User: The target is a gamma-glutamylcyclotransferase AIG2-like domain-containing protein from Alphaproteobacteria.

Target sequence: MTGQGPEHRLATYGTLSPGESNFAQLADLQGTWSRGTVRGHRLPSGTGPAEGYPVFRADPSGPEVPVHLLYSPDLPTHWPRLDAFEGEGYRRAVIEVQTPDGPVLANIYLAA

Starting nanobody, numbered sequentially: EVQLVESGGGLVQAGGSLRLSCVASGITVSDSILAWYRQPPGNERDWVATIGYKATQYADSVKGRFTVSRDNAKNTLYLQMNSLEPEDTATYYCWDYKNRIWGQGTLVTVSS

Model: All structures and binding changes here are computational predictions, not observations.

User: What does G to A at position 52, in the binder's CDR2, do?

Model: The mutant scores far below the starting design. G52 only grazes the target's E96 and L105, and with alanine there is no reliable placement of the binder. The site may lack room for a methyl group, or need glycine's backbone flexibility.

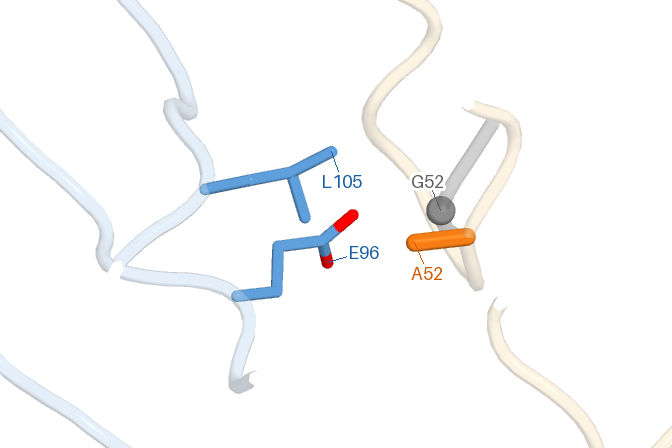
G to A at position 52, with the old side chain gray, the new one orange, and target E96 and L105 blue. The close-ups each come from a single predicted structure, whose polar contacts are dashed; some don't hold up in repeat predictions, and the text doesn't count them.

User: What about I to L at position 33 in CDR1, with K to N at position 98 in CDR3?

Model: Predicted binding is much stronger, and this becomes the running best. Like isoleucine, L33 rests against the target's hydrophobic V94, I95 and L105. K98 has no steady partner, whereas N98 touches target V94 and hydrogen-bonds to its backbone. Binder Y97 gains contact with target L105, while binder Q57 loses it, and binder W47 and T50 lose target P6. The new hydrogen bond plausibly helps, but neither replacement is tested alone.

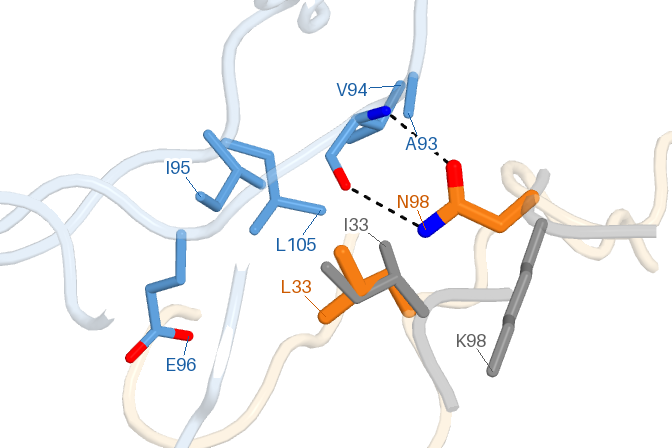
I to L at position 33 and K to N at position 98, with target V94, I95 and L105.

User: And Y to A at position 58, in CDR2?

Model: It scores far below the running best. Y58 only brushes the target's T2 and G3, yet the mutant's docking is uncertain. Those slight contacts don't explain the loss; the ring may support the nanobody's own structure.

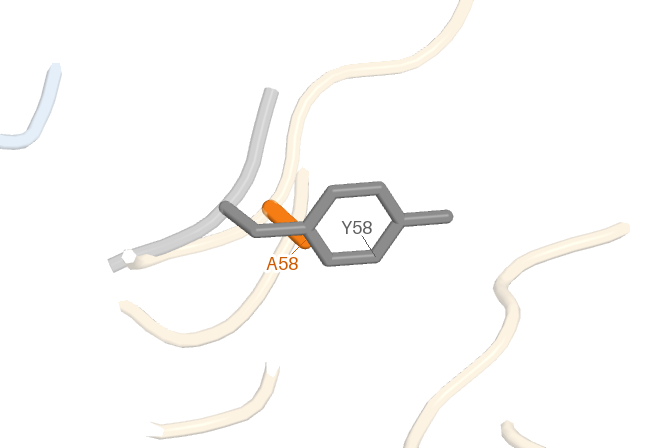
Y to A at position 58, with no target residue close enough to draw.

User: How does Q to E at position 57, in CDR2, fare?

Model: This mutant scores above the running best and takes its place. Both side chains lie against target V104, but glutamate adds a salt bridge to target R9. A negative charge of nearly the same shape appears to suit that neighboring arginine.

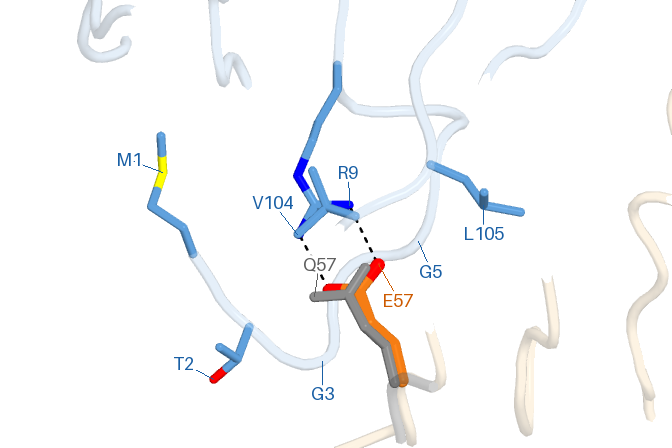
Q to E at position 57, with target R9, V104 and L105.

User: What about R to K at position 100, in CDR3?

Model: Predicted binding is about the same, so R100 stays. Arginine hydrogen-bonds to the backbone of target R92, which the shorter lysine hardly reaches. That bond seems to contribute little.

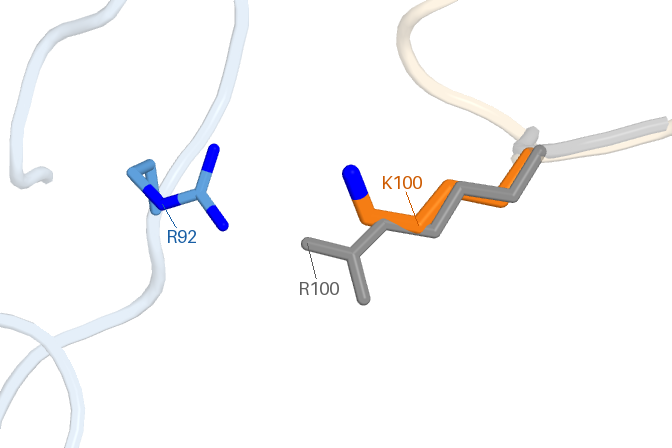
R to K at position 100, with target R92.

User: And E to N at position 57?

Model: It scores level with the running best, which keeps E57. Neutral asparagine retains the contact with target V104 but loses the salt bridge, while binder W47 regains target P6. The charge is apparently dispensable, perhaps because other contacts compensate.

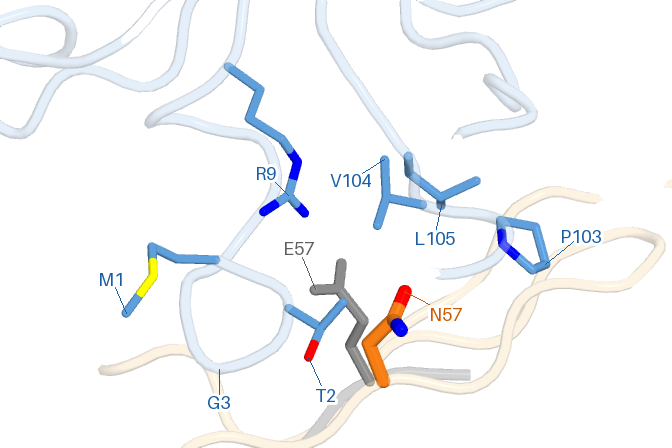
E to N at position 57, with target R9 and V104.

User: What happens with T to L at position 50 and G to T at position 52, both in CDR2?

Model: Predicted binding is far weaker. In the running best, T50 leans on target L105 and G52 skims target E96 and L105; the mutant has no dependable binding arrangement. Added bulk at 52 would fit the alanine result, though the two replacements cannot be separated.

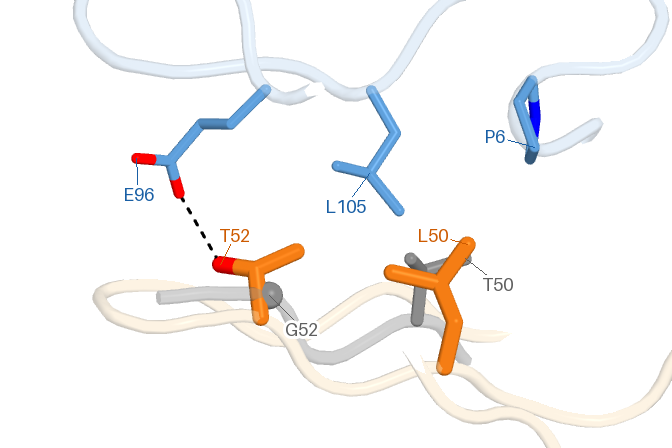
T to L at position 50 and G to T at position 52, with target P6, E96 and L105.

User: What about A to G at position 55, in CDR2?

Model: The mutant scores below the running best. Glycine keeps the backbone hydrogen bond to target E96 but loses alanine's packing against E96, P103 and V104. Binder K54 also comes near the like-charged target R39. Alanine's methyl probably fills a useful space against these strands.

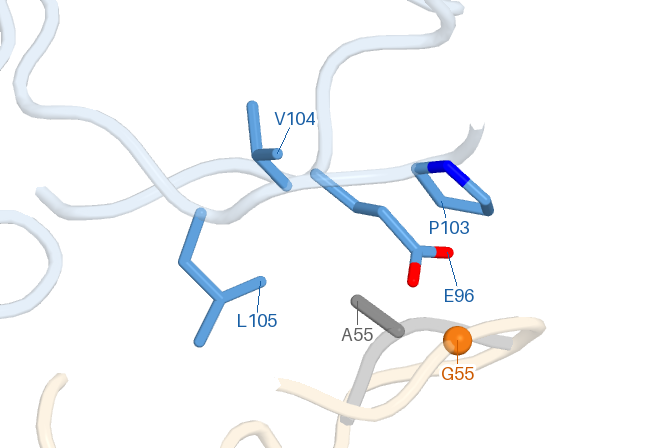
A to G at position 55, with target E96, P103 and V104.

User: And I to L at position 51, in CDR2?

Model: Predicted binding is essentially unchanged, and I51 stays. Isoleucine has only a glancing contact with target L105 and leucine has no steady one, so little seems at stake.

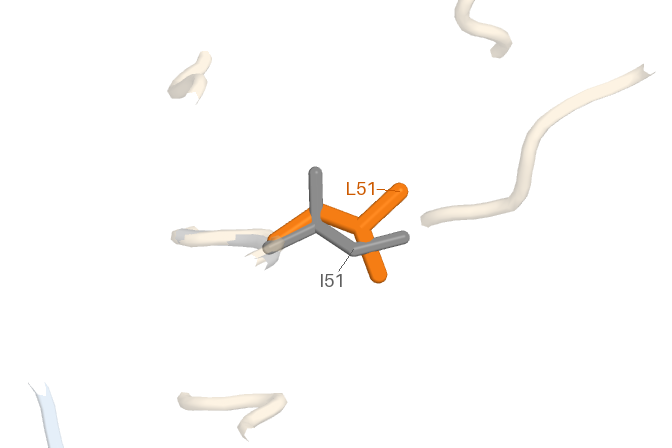
I to L at position 51, with no target residue near enough to show.

User: How about Y to F at position 58?

Model: It scores about the same as the running best, which retains Y58. Neither ring has a steady target contact here. Together with the alanine result, this suggests that the ring matters and its hydroxyl does not.

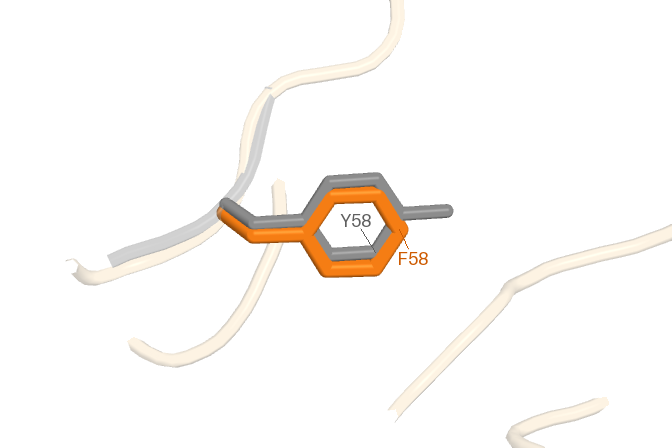
Y to F at position 58, with no target residue within drawing range.

User: What do L to V at position 33 and Y to K at position 53, in CDR2, do together?

Model: They make predicted binding weaker. The shorter V33 loses target I95. K53 keeps the backbone hydrogen bond to target E96 but lacks the ring's packing against P60 and E96. Binder Y97 also loses target L105. Gains elsewhere, binder W47 and T50 with target P6 and binder A55 with target L105, apparently fail to compensate. Either replacement could be responsible.

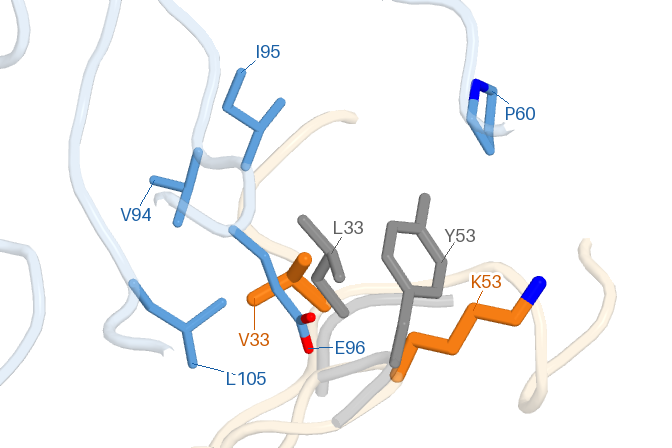
L to V at position 33 and Y to K at position 53, with target P60, I95 and E96.

User: And N to F at position 98?

Model: This one scores far below the running best. Phenylalanine's side chain cannot make asparagine's hydrogen bond to the backbone of target V94, and it finds no lasting contact instead. That stretch of strand seems to want a small polar partner.

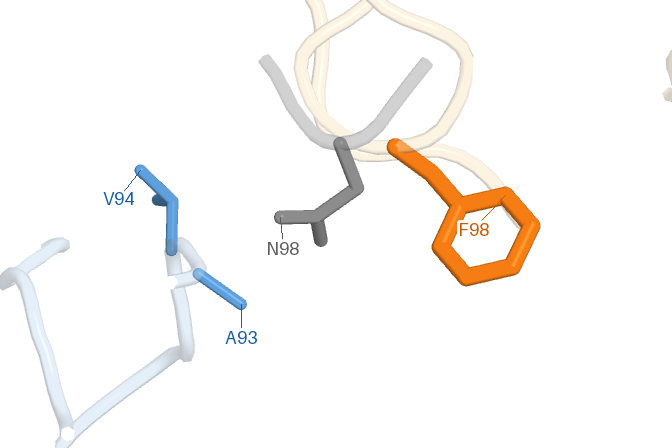
N to F at position 98, with target A93 and V94.

User: What about Y to K at position 53 with E to Q at position 57?

Model: Predicted binding is much weaker. The replacements remove the ring that meets target P60 and E96 and the charge that pairs with target R9, and the binder's placement becomes unreliable. Each new residue appears in an earlier design that docks, so the losses may compound.

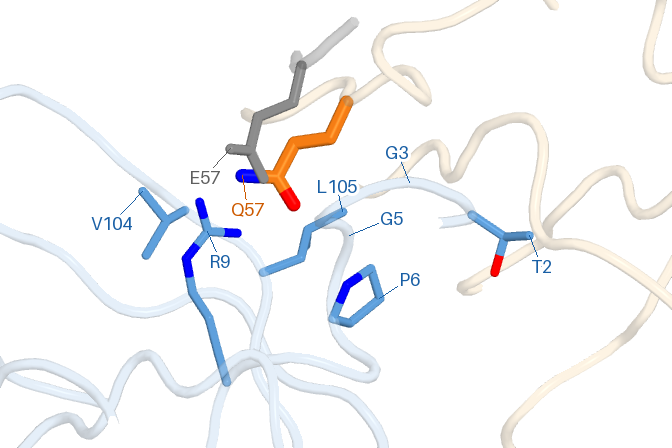
E to Q at position 57, with target R9, V104 and L105.

User: And E to T at position 57, alone?

Model: It scores far below the running best. Glutamate's contacts with target R9 and V104 give way to an uncertain complex. Lost charge alone cannot explain this, since asparagine is tolerated. Threonine's branching next to the backbone may fit poorly.

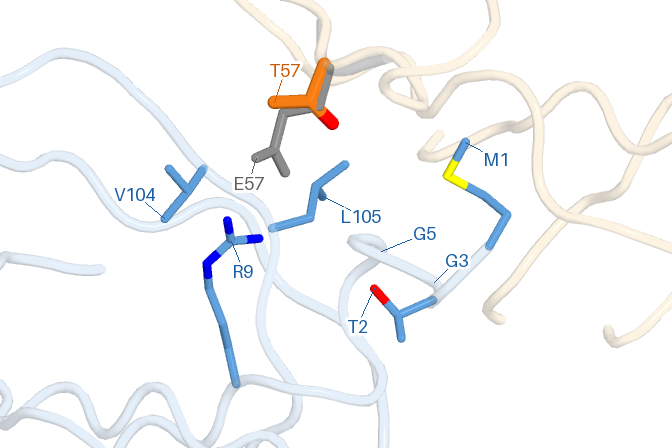
E to T at position 57, with target R9 and V104.

User: How does T to L at position 50 fare with Y to I at position 97, in CDR3?

Model: Predicted binding is weaker. L50 keeps target L105 and adds P6, but I97 holds only target V94, where tyrosine spans P6, V94 and L105. Binder E57 gains a hydrogen bond to the target's L105 backbone, while binder W47 loses target G5 and binder R100 loses its bond to target R92. Losing the broad ring is a plausible cause, though it is not isolated.

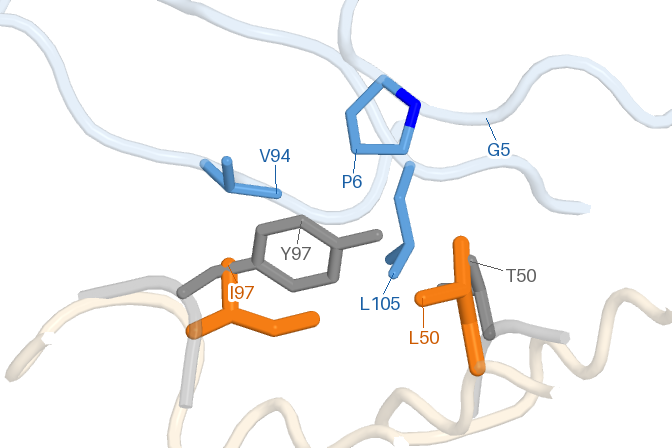
T to L at position 50 and Y to I at position 97, with target P6, V94 and L105.

User: What about A to M at position 55 with E to L at position 57?

Model: The pair scores far below the running best. M55 contacts target E96, P103 and L105 but loses the backbone hydrogen bond. L57 loses target R9 and V104, merely grazing P103. The binder shifts, its W47 leaving target G5 and its R100 no longer bonding to target R92. Crowding at 55, lost polarity at 57, or both may displace it.

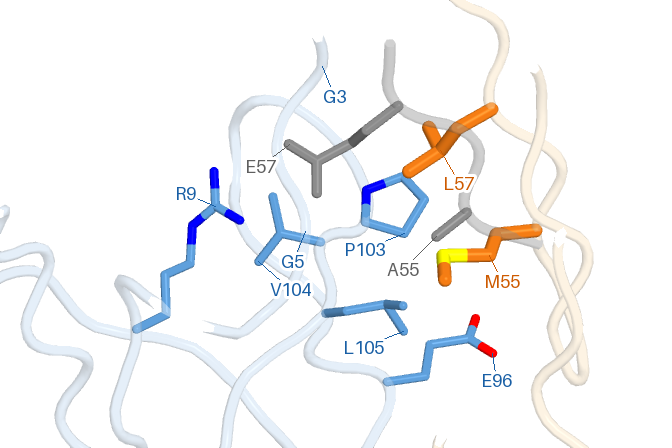
A to M at position 55 and E to L at position 57, with target R9, E96 and P103.

User: And T to A at position 50?

Model: Predicted binding is stronger, making this the running best. Alanine has less contact with target L105 than threonine does, but binder E57 gains a hydrogen bond to that residue's backbone. A smaller side chain may let CDR2 settle better. The same bond appears in the lower-scoring mutant with L50 and I97, so it guarantees no gain.

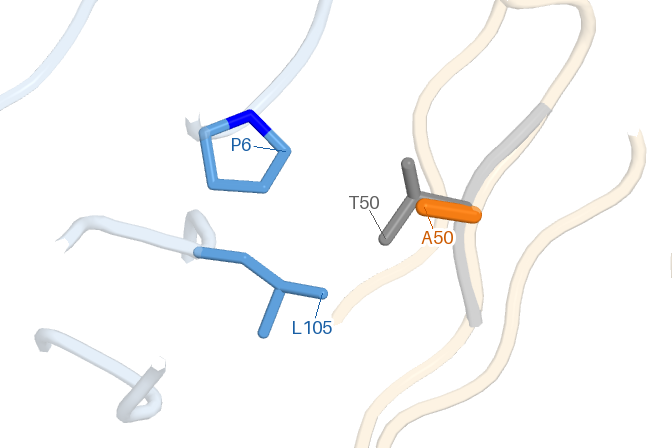
T to A at position 50, with target P6 and L105.

User: Which design is best overall?

Model: It combines I to L at position 33, T to A at position 50, Q to E at position 57 and K to N at position 98. It scores far above the start, with a confidently predicted interface.

Final sequence: EVQLVESGGGLVQAGGSLRLSCVASGITVSDSLLAWYRQPPGNERDWVAAIGYKATEYADSVKGRFTVSRDNAKNTLYLQMNSLEPEDTATYYCWDYNNRIWGQGTLVTVSS

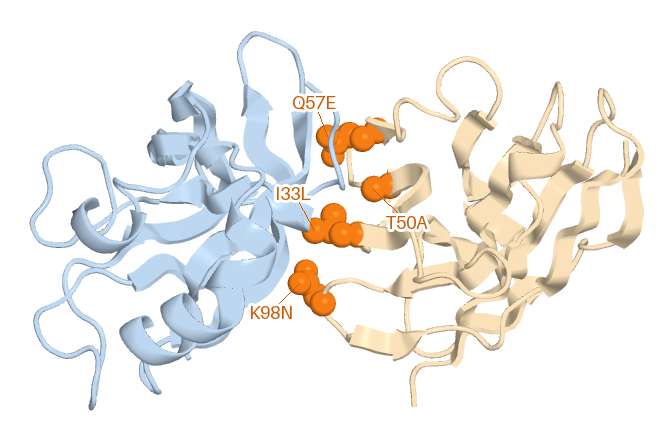
The final complex, with the target pale blue, the binder pale orange and side chains that differ from the start as orange spheres.

User: What does this target want from a binder?

Model: The predictions favor hydrophobic cover for the target's V94, I95 and L105, supplied by binder L33 and Y97, with the Y53 ring against target P60 and E96. They also favor hydrogen bonds along the target's strands: from the binder's backbone at 53 to 55 to E96, and from a small amide at 98 to the V94 backbone. At binder position 57, glutamate pairs with target R9, though asparagine does about as well. Framework W47 and D60 meet the target's N-terminal loop but are untested.

Within CDR2, the predictions prefer alanine at 50 and 55, glycine at 52 and an aromatic ring at 58. They argue against enlarging 52, trimming 55 to glycine or 58 to alanine, threonine at 57, phenylalanine at 98, and large hydrophobic residues at 55 and 57 together.